# Side-chain replacements in a minibinder against a DUF4845 protein

The target was a DUF4845 domain-containing protein from Chromatiaceae, possibly represented here by a single domain. Its binding site combined a largely hydrophobic helical surface, running from Phe7 to Arg26, with an exposed strand edge around Asp93 to Glu99.

Target sequence: MLALAAFFVTLLVRMGPSYMTYFQVRSLMDRVIEKPELRGAGTRQVLAAVSRQLYIDGVRTVDKSDFQIKREGNEVFLVLDYQAQEHLGFNVDVLMHFEHRVPFPPRP

Starting binder: SLDEIVRAVLAEAKELAELVADDGDDNIATVLYFKDDDGNPDILAAISENPAYLARVIRRLRRRR

The two are predicted to dock like this:
Amino acid sequence: MLALAAFFVTLLVRMGPSYMTYFQVRSLMDRVIEKPELRGAGTRQVLAAVSRQLYIDGVRTVDKSDFQIKREGNEVFLVLDYQAQEHLGFNVDVLMHFEHRVPFPPRP
Amino acid sequence: SLDEIVRAVLAEAKELAELVADDGDDNIATVLYFKDDDGNPDILAAISENPAYLARVIRRLRRRR
Repeated sequence: MLALAAFFVTLLVRMGPSYMTYFQVRSLMDRVIEKPELRGAGTRQVLAAVSRQLYIDGVRTVDKSDFQIKREGNEVFLVLDYQAQEHLGFNVDVLMHFEHRVPFPPRP
Repeated sequence: SLDEIVRAVLAEAKELAELVADDGDDNIATVLYFKDDDGNPDILAAISENPAYLARVIRRLRRRR
């Protein structure tokens, strides 16, 4: 009973913050792509805006290097791709890999 | 018995991940592993809503060594 509870709590403590950070950054991505000053902006301007918003939101575990701008046909996407790894005990680890893609307005 | 408990906890995590993934263009993969005597990762449990994404994550994990 106690060992099960301790393991479950350890999972929650180790995995929870990583998932919460992902949702925070996911919401941030949606807010950034809707900014009017970024209409027609290039890759550098978008990544700078993302970096500023990460700083404002207090996110330390994700930075602009985890983001890419990818073109797929006539569409352009802002892509978040990062991983979190936590040690659970002994030689057991958990790896969490997160990917989120948001489209943004194409260039004229 | 311990193995059964771990599998039950990960089954609950799988349901949560599936609920989250239904929200859009997301891929989430969670891999629980330990390193064997050779330093290779030995996967205890892996979960994702997207099997192809999970396969890529597992392949990347194994190539780190």

All structures and effects on binding were computed, and none was measured. The 65-residue binder initially paired its first strand with the target's strand edge, laid its first helix against the helical surface and rested its second helix on the target's sheet. Each round made replacements in the best binder so far, the incumbent, and was judged against it.

## Round 1: isoleucine in place of Val20, serine in place of Asp23, histidine in place of Tyr33

This variant was expected to bind about as well as the starting design, which remained the incumbent. Ile20 packed on target Phe23 as valine had, while Ser23 lost the loop's salt bridge to target Arg26. On the first strand, His33 gave up hydrogen bonds to target Gln85 and Asp93 but kept the backbone pairing, suggesting that those side-chain bonds were dispensable.

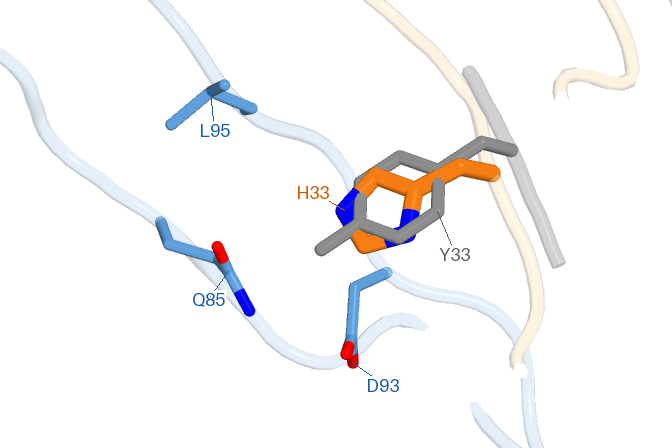
Histidine in place of Tyr33 near target Gln85, Asp93 and Leu95, with the old side chain gray, the new one orange and target residues blue. Each close-up shows one of several predicted models, with close polar atoms joined by dashes; the description keeps to bonds found in a majority of the models.

## Round 2: glutamate in place of Asp23, asparagine in place of Arg64

Predicted binding was again essentially unchanged, and the incumbent stood. Glu23 preserved the negative charge and the salt bridge to target Arg26. Near the binder's C-terminus, the shorter Asn64 lost arginine's hydrogen bonds to target Gln83 and Gln85, apparently at little cost.

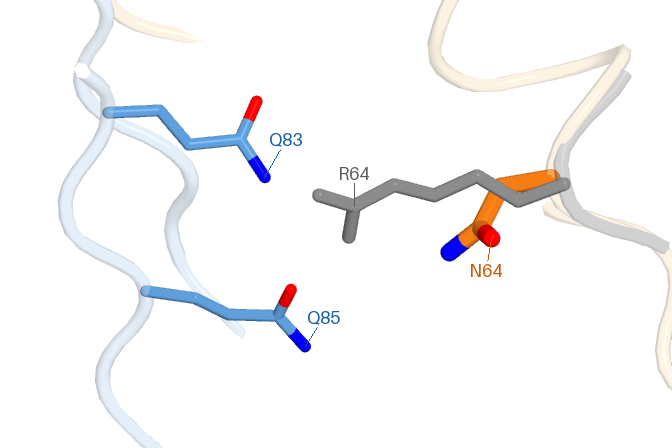
Asparagine in place of Arg64, with target Gln83 and Gln85.

## Round 3: threonine in place of Glu12, alanine in place of Phe34

The pair was expected to make a stronger binder and was carried forward. Glu12, in the first helix, had made no steady contact, whereas Thr12 packed on target Leu11, Leu12 and Met15. A small, uncharged residue plausibly suited that hydrophobic patch better. Ala34, however, surrendered most of phenylalanine's packing on target Asn91 and Val92, and the two effects could not be separated.

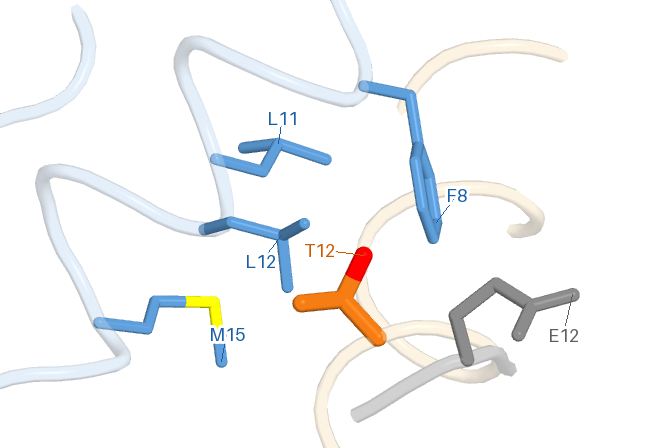
Threonine in place of Glu12, with target Phe8, Leu11, Leu12 and Met15 and the old binder laid onto the new pose.

## Round 4: leucine in place of Ala8, asparagine in place of Thr30

A much weaker binder was expected, and the variant was discarded. Ala8 had packed on target Phe7, and Thr30 had hydrogen-bonded to target Tyr19. No reliable pose emerged, so crowding by leucine and the loss of a strand-favoring threonine were only possible explanations.

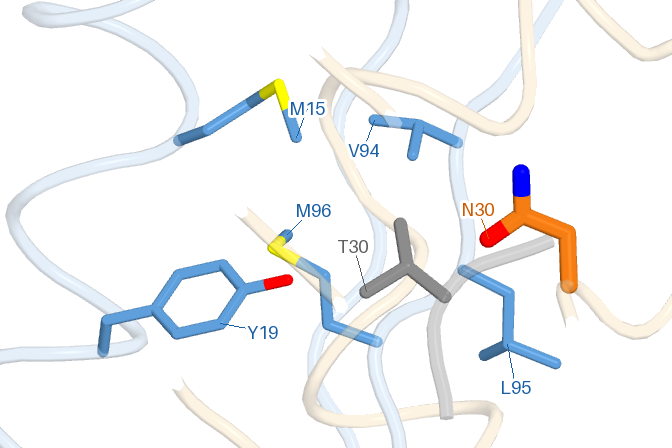
Asparagine in place of Thr30, laid onto the earlier pose near target Met15, Tyr19 and Met96.

## Round 5: tryptophan in place of both Thr30 and Leu32

This design was expected to be a weaker binder and was not kept. Trp30 retained the hydrogen bond to target Tyr19 and packed on target Met15, Tyr19 and Met96, while Trp32 exchanged target Val92 for Met15 and Val94. The first helix meanwhile lost contacts made by Ala8 and Thr12, suggesting that the two bulky rings displaced it.

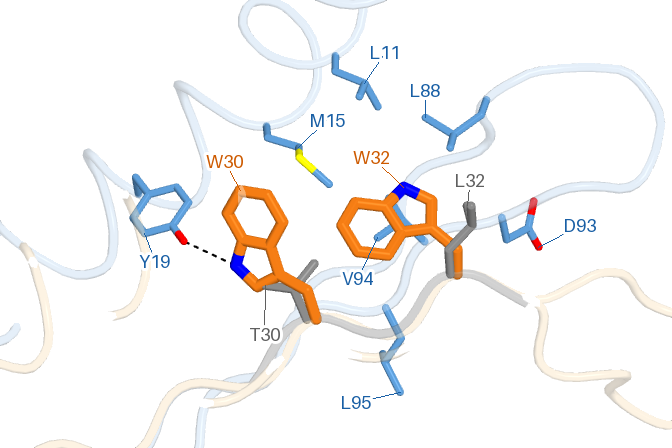
Tryptophan in place of Thr30 and Leu32, near target Met15, Tyr19 and Val94.

## Round 6: phenylalanine in place of Ile5, serine in place of Asp25, arginine in place of Lys35, leucine in place of Tyr53

Together these were expected to give a stronger binder, which became the incumbent. Where Ile5 had packed on target Phe7, Phe5 reached target Leu88 and Val92, a plausible hydrophobic gain. Arg35 kept the backbone bonds to target Asn91, and Ser25, like its predecessor, contributed little contact. Leu53 still packed on target His97 but lost tyrosine's hydrogen bond to it and its packing on target Glu99. The improvement came despite binder Asp26 losing its polar contacts.

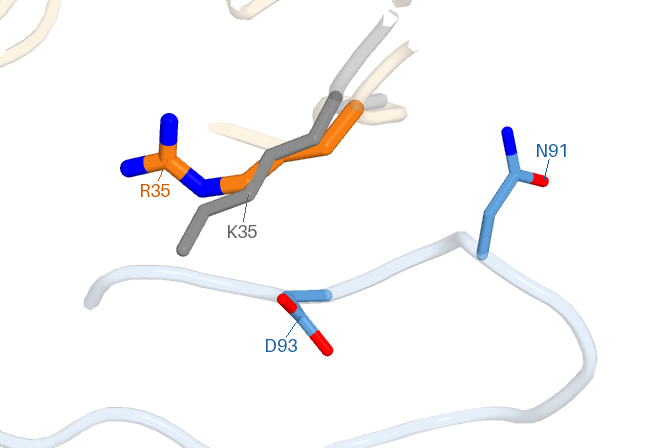
Arginine in place of Lys35, with target Asn91 and Asp93.

## Round 7: arginine in place of Val31, glutamate in place of both Tyr33 and Arg56, alanine in place of Arg60

The variant was expected to be a far weaker binder and was rejected. No dependable pose was found, but charge offered a likely reason. In the second helix, Arg56 and Arg60 had formed salt bridges with target Glu99 and Asp81, and both were removed. The new glutamates would have faced acidic target Asp93 and Glu99, while Arg31 put a charge where valine had paired with target Leu95.

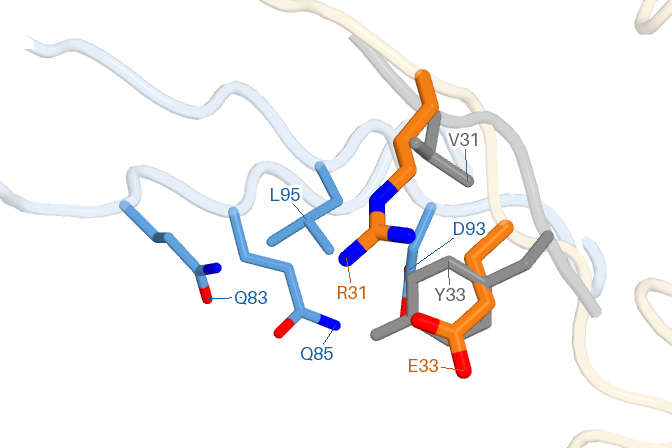
Glutamate in place of Tyr33 and arginine in place of Val31, near target Gln85, Asp93 and Leu95.

## Round 8: aspartate in place of Ala13, valine in place of Ile28, alanine in place of Val31, glutamine in place of Leu44

Here too a much weaker binder was expected, and the incumbent stayed. Ile28 had packed on target Tyr22 and Phe98, Leu44 on target Val92, and Val31 had paired with the target's strand. Shrinking or polarizing these residues, and adding a charge near target Met15, probably eroded the hydrophobic interface, although no credible pose was available to confirm it.

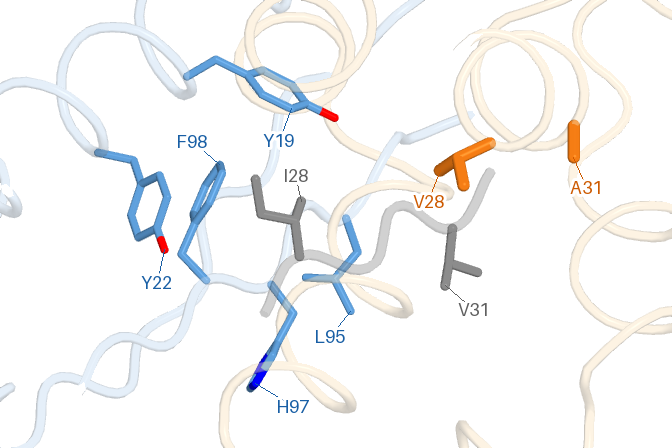
Valine in place of Ile28 and alanine in place of Val31, laid onto the earlier pose near target Tyr22, Leu95 and Phe98.

## Round 9: asparagine in place of Ala13, isoleucine in place of Leu53

This pair was set aside as a much weaker predicted binder. Asn13 packed on target Met15 and hydrogen-bonded to target Tyr19, which alanine had only grazed, while Ile53 largely lost leucine's contact with target His97. The contacts did not explain so large a decline, though burying a polar group at position 13 may have been costly.

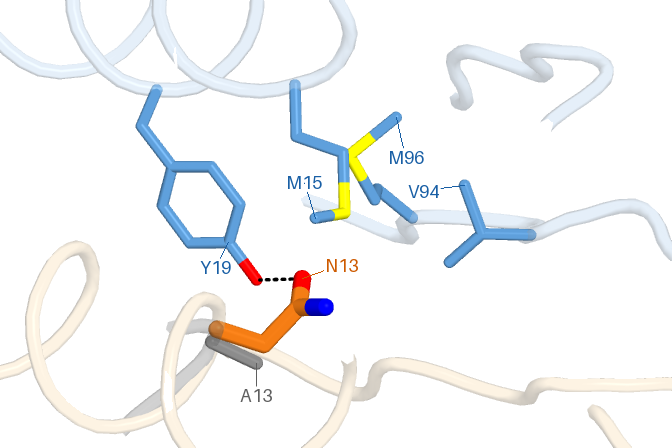
Asparagine in place of Ala13, near target Met15 and Tyr19.

## Round 10: proline in place of both Ala8 and Gly24, glutamine in place of Asn27

The result was expected to be a stronger binder, and it took over as incumbent. Pro8 still packed on target Phe7, Gln27 still paired with target Glu99, and position 24 remained out of contact. The gains lay nearby, as binder Val20, Asp22 and Ser25 engaged target Tyr22, Arg26 and His100, respectively. Proline may have stiffened the loop in a favorable shape.

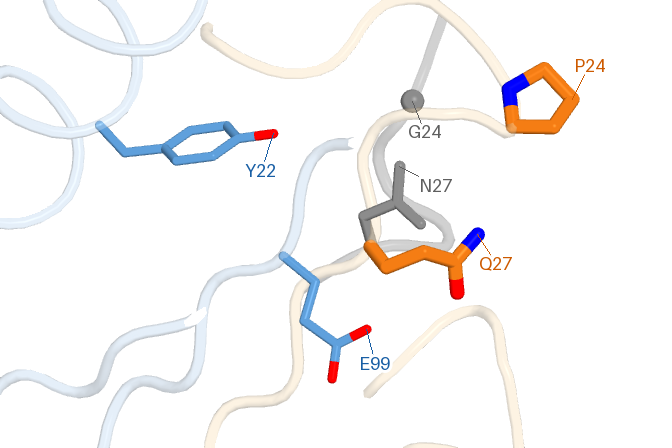
Glutamine in place of Asn27 and proline in place of Gly24, with target Tyr22 and Glu99.

## Round 11: tyrosine in place of Val9, phenylalanine in place of Leu16, isoleucine in place of Gln27, lysine in place of Tyr33

These replacements were expected to yield a far weaker binder and were dropped. Val9 had nestled among target Leu11, Met15 and Leu88, and Leu16 against target Met15, Gly16 and Tyr19. Aromatic rings may have overfilled both spaces. Without a trustworthy pose, the strand replacements opposite target Glu99 and Asp93 could not be excluded as causes.

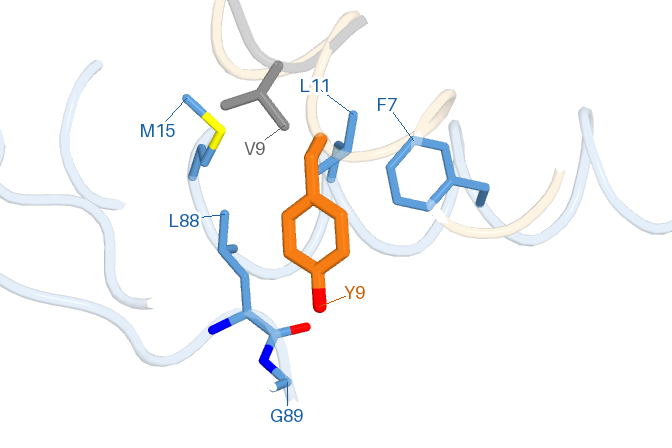
Tyrosine in place of Val9, laid onto the earlier pose near target Leu11, Met15 and Leu88.

## Round 12: tryptophan in place of both Pro8 and Ala34, histidine in place of Ser25, serine in place of Tyr33

A much weaker binder was predicted, leaving the incumbent unchanged. Trp8 spread from target Phe7 onto Leu4, Phe8 and Leu11, and Trp34 added target Val92 to its contact with Asn91. However, His25 lost the hydrogen bond to target His100, and Ser33 kept only its backbone pairing. The extra hydrophobic contact evidently did not compensate.

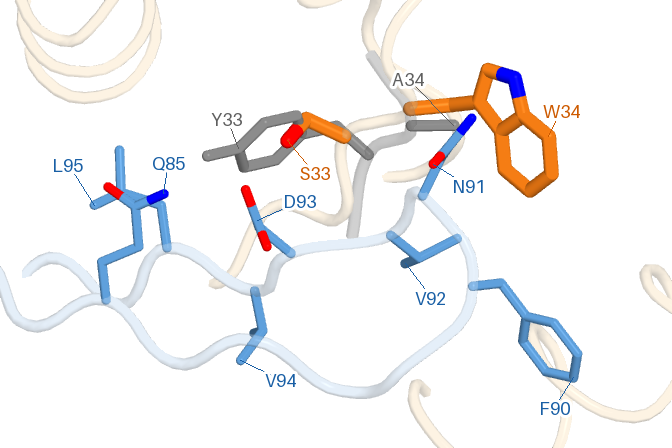
Serine in place of Tyr33 and tryptophan in place of Ala34, near target Gln85, Asn91, Val92 and Asp93.

## Round 13: tryptophan in place of Pro8, serine in place of Ala34, leucine in place of Val57, asparagine in place of Arg60

This combination was also expected to be a much weaker binder and was abandoned. Trp8 packed on target Phe8 instead of Phe7, Ser34 stayed against target Asn91, and Leu57 extended from target His97 to Gln83 and Leu95. Asn60 lost arginine's marginal contacts. Binder Arg35 lost its backbone pairing with target Asn91, hinting that the strand's end had loosened.

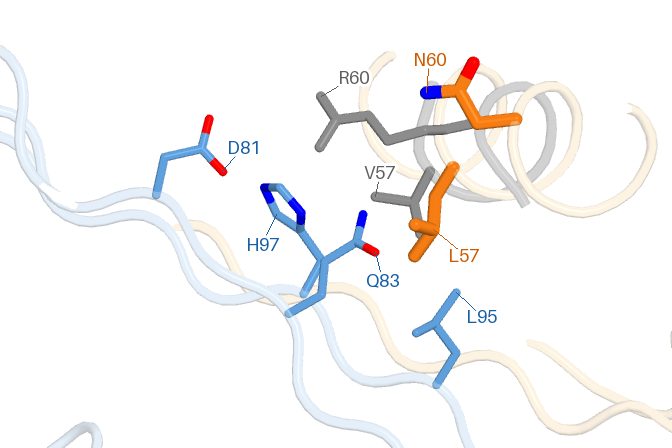
Leucine in place of Val57 and asparagine in place of Arg60, with target Asp81, Gln83, Leu95 and His97.

## Round 14: valine in place of Phe5, phenylalanine in place of Leu16

The expected outcome was a far weaker binder, so neither replacement was retained. Val5 kept contact with target Phe7 and added Leu4, but Phe16 lost all of leucine's packing on target Met15, Gly16 and Tyr19. Binder Val20 also left target Tyr19 and Tyr22. The larger ring probably fitted poorly beside the target's glycine and shifted the helix.

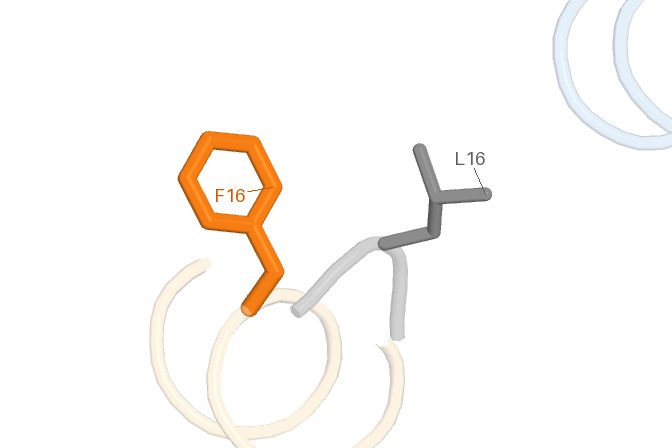
Phenylalanine in place of Leu16, with the old binder laid onto the new pose and no target residue close enough to draw.

## Round 15: asparagine in place of Phe5, glutamate in place of Leu16, lysine in place of Tyr33, tyrosine in place of Leu53

The incumbent was kept, since this variant was expected to be a much weaker binder. Its pose could not be established. Polar residues at positions 5 and 16 would have faced the hydrophobic surface around target Phe7 and Met15, a likely mismatch. Lys33 also removed an aromatic contact with target Asp93, whereas Tyr53 merely restored the starting residue.

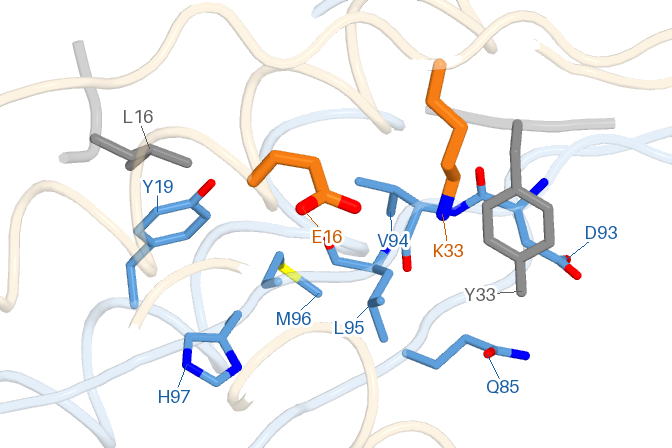
Lysine in place of Tyr33 and glutamate in place of Leu16, laid onto the earlier pose near target Tyr19, Gln85 and Asp93.

## Round 16: glutamate in place of Asp3, alanine in place of Thr30, valine in place of Leu32

These modest changes were expected to produce a far weaker binder and were not adopted. Position 3 stayed clear of the target, Ala30 lost the hydrogen bond to target Tyr19, and Val32 moved from target Val92 to Val94. Binder Pro8 and Val9 also lost or changed partners, so a shifted first helix may have mattered more than any single side chain.

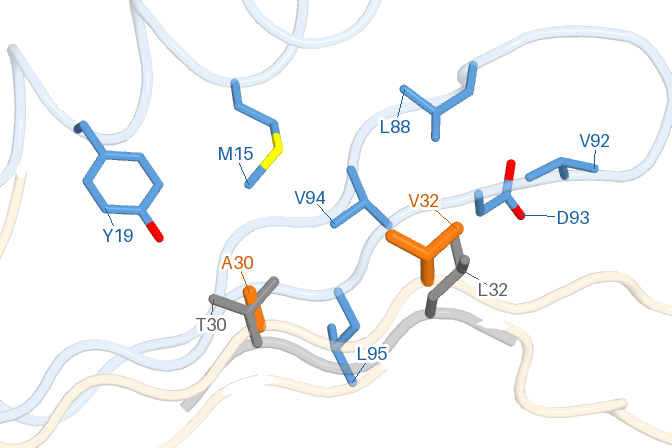
Alanine in place of Thr30 and valine in place of Leu32, near target Tyr19, Val92 and Val94.

## Round 17: glutamate in place of Asp22, valine in place of Leu32, asparagine in place of Asp42, glycine in place of Ala45

This variant was expected to be a stronger binder and became the incumbent. The longer Glu22 kept the salt bridge to target Arg26 and added packing on target Phe23 and Arg26. Binder Asp23 also bridged to that arginine, and Ser25 gained a hydrogen bond to target His100. Val32 only brushed target Val92, and positions 42 and 45 made no steady contact, so the loop was the likeliest source of improvement.

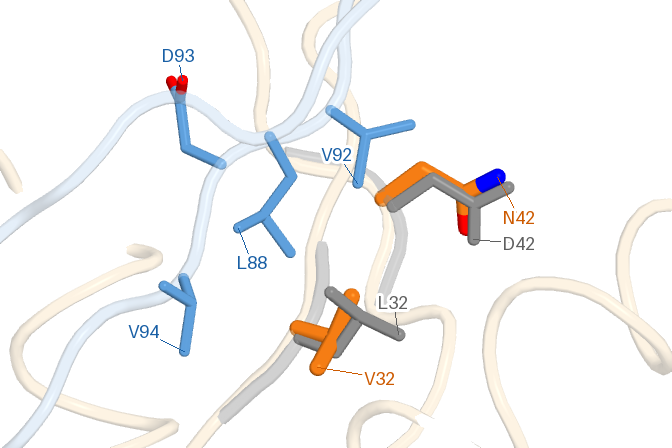
Valine in place of Leu32 and asparagine in place of Asp42, near target Leu88, Val92 and Val94.

## Round 18: alanine in place of Thr30, glycine in place of Ala46, aspartate in place of Ile47, arginine in place of Ala55

A binder of about equal strength was expected, and the incumbent held. Positions 46, 47 and 55 lay clear of the target before and after. Ala30 again lost the hydrogen bond to target Tyr19, this time without apparent cost. Because Val32 was also present, the decline in round 16 seemed to depend on context.

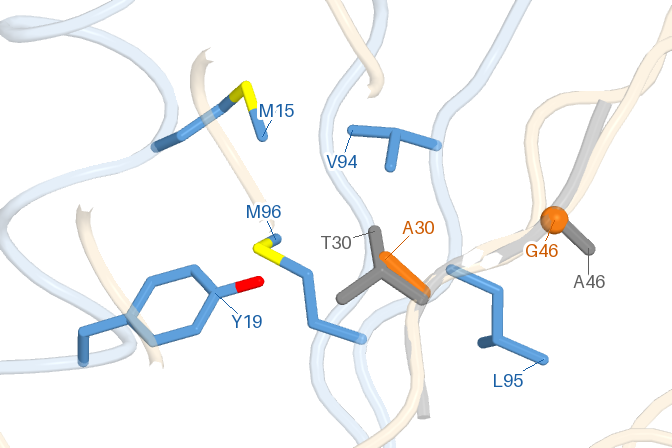
Alanine in place of Thr30 and glycine in place of Ala46, near target Met15, Tyr19 and Met96.

## The resulting design and the target's preferences

The best design came from round 17 and accumulated the replacements of rounds 3, 6, 10 and 17. It was expected to be a far stronger binder than the start, with a confidently modelled interface.

Final binder: SLDEFVRPVLATAKELAELVAEDPSDQIATVVYARDDDGNPNILGAISENPALLARVIRRLRRRR

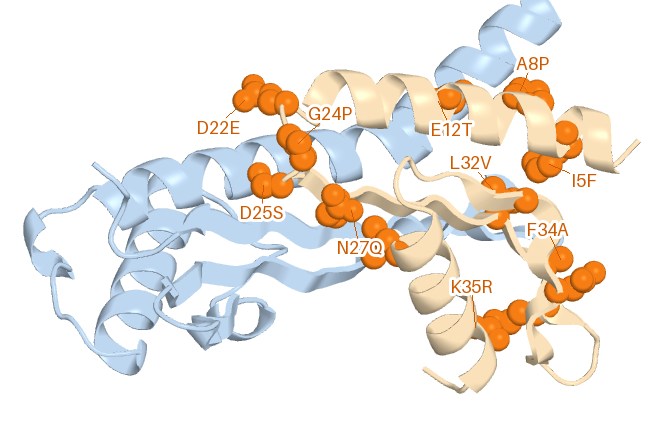
The final complex, with the target pale blue, the binder pale orange and side chains that differ from the start as orange spheres.

The predictions favored a binder strand whose residues 27 to 35 paired through the backbone with target Glu99 to Asn91, with Ile28 packed on target Tyr22 and Phe98. Against the target's helical surface they favored closely fitting, uncharged side chains: Phe5, Pro8, Val9, Thr12, Leu16 and Val20. The binder's loop suited acidic residues at positions 22, 23 and 26, around target Arg26. In the second helix, the favored design placed Leu53, Val57 and Leu61 over target His97 and Leu95, and arginines at 56 and 60 opposite target Glu99 and Asp81.

Since replacements were always combined, the warnings remained inferences. The predictions disfavored variants with bulky residues at binder positions 8, 9 and 16, paired tryptophans at 30 and 32, polar residues at 5, 13 and 16, or acids facing the target's acidic sheet.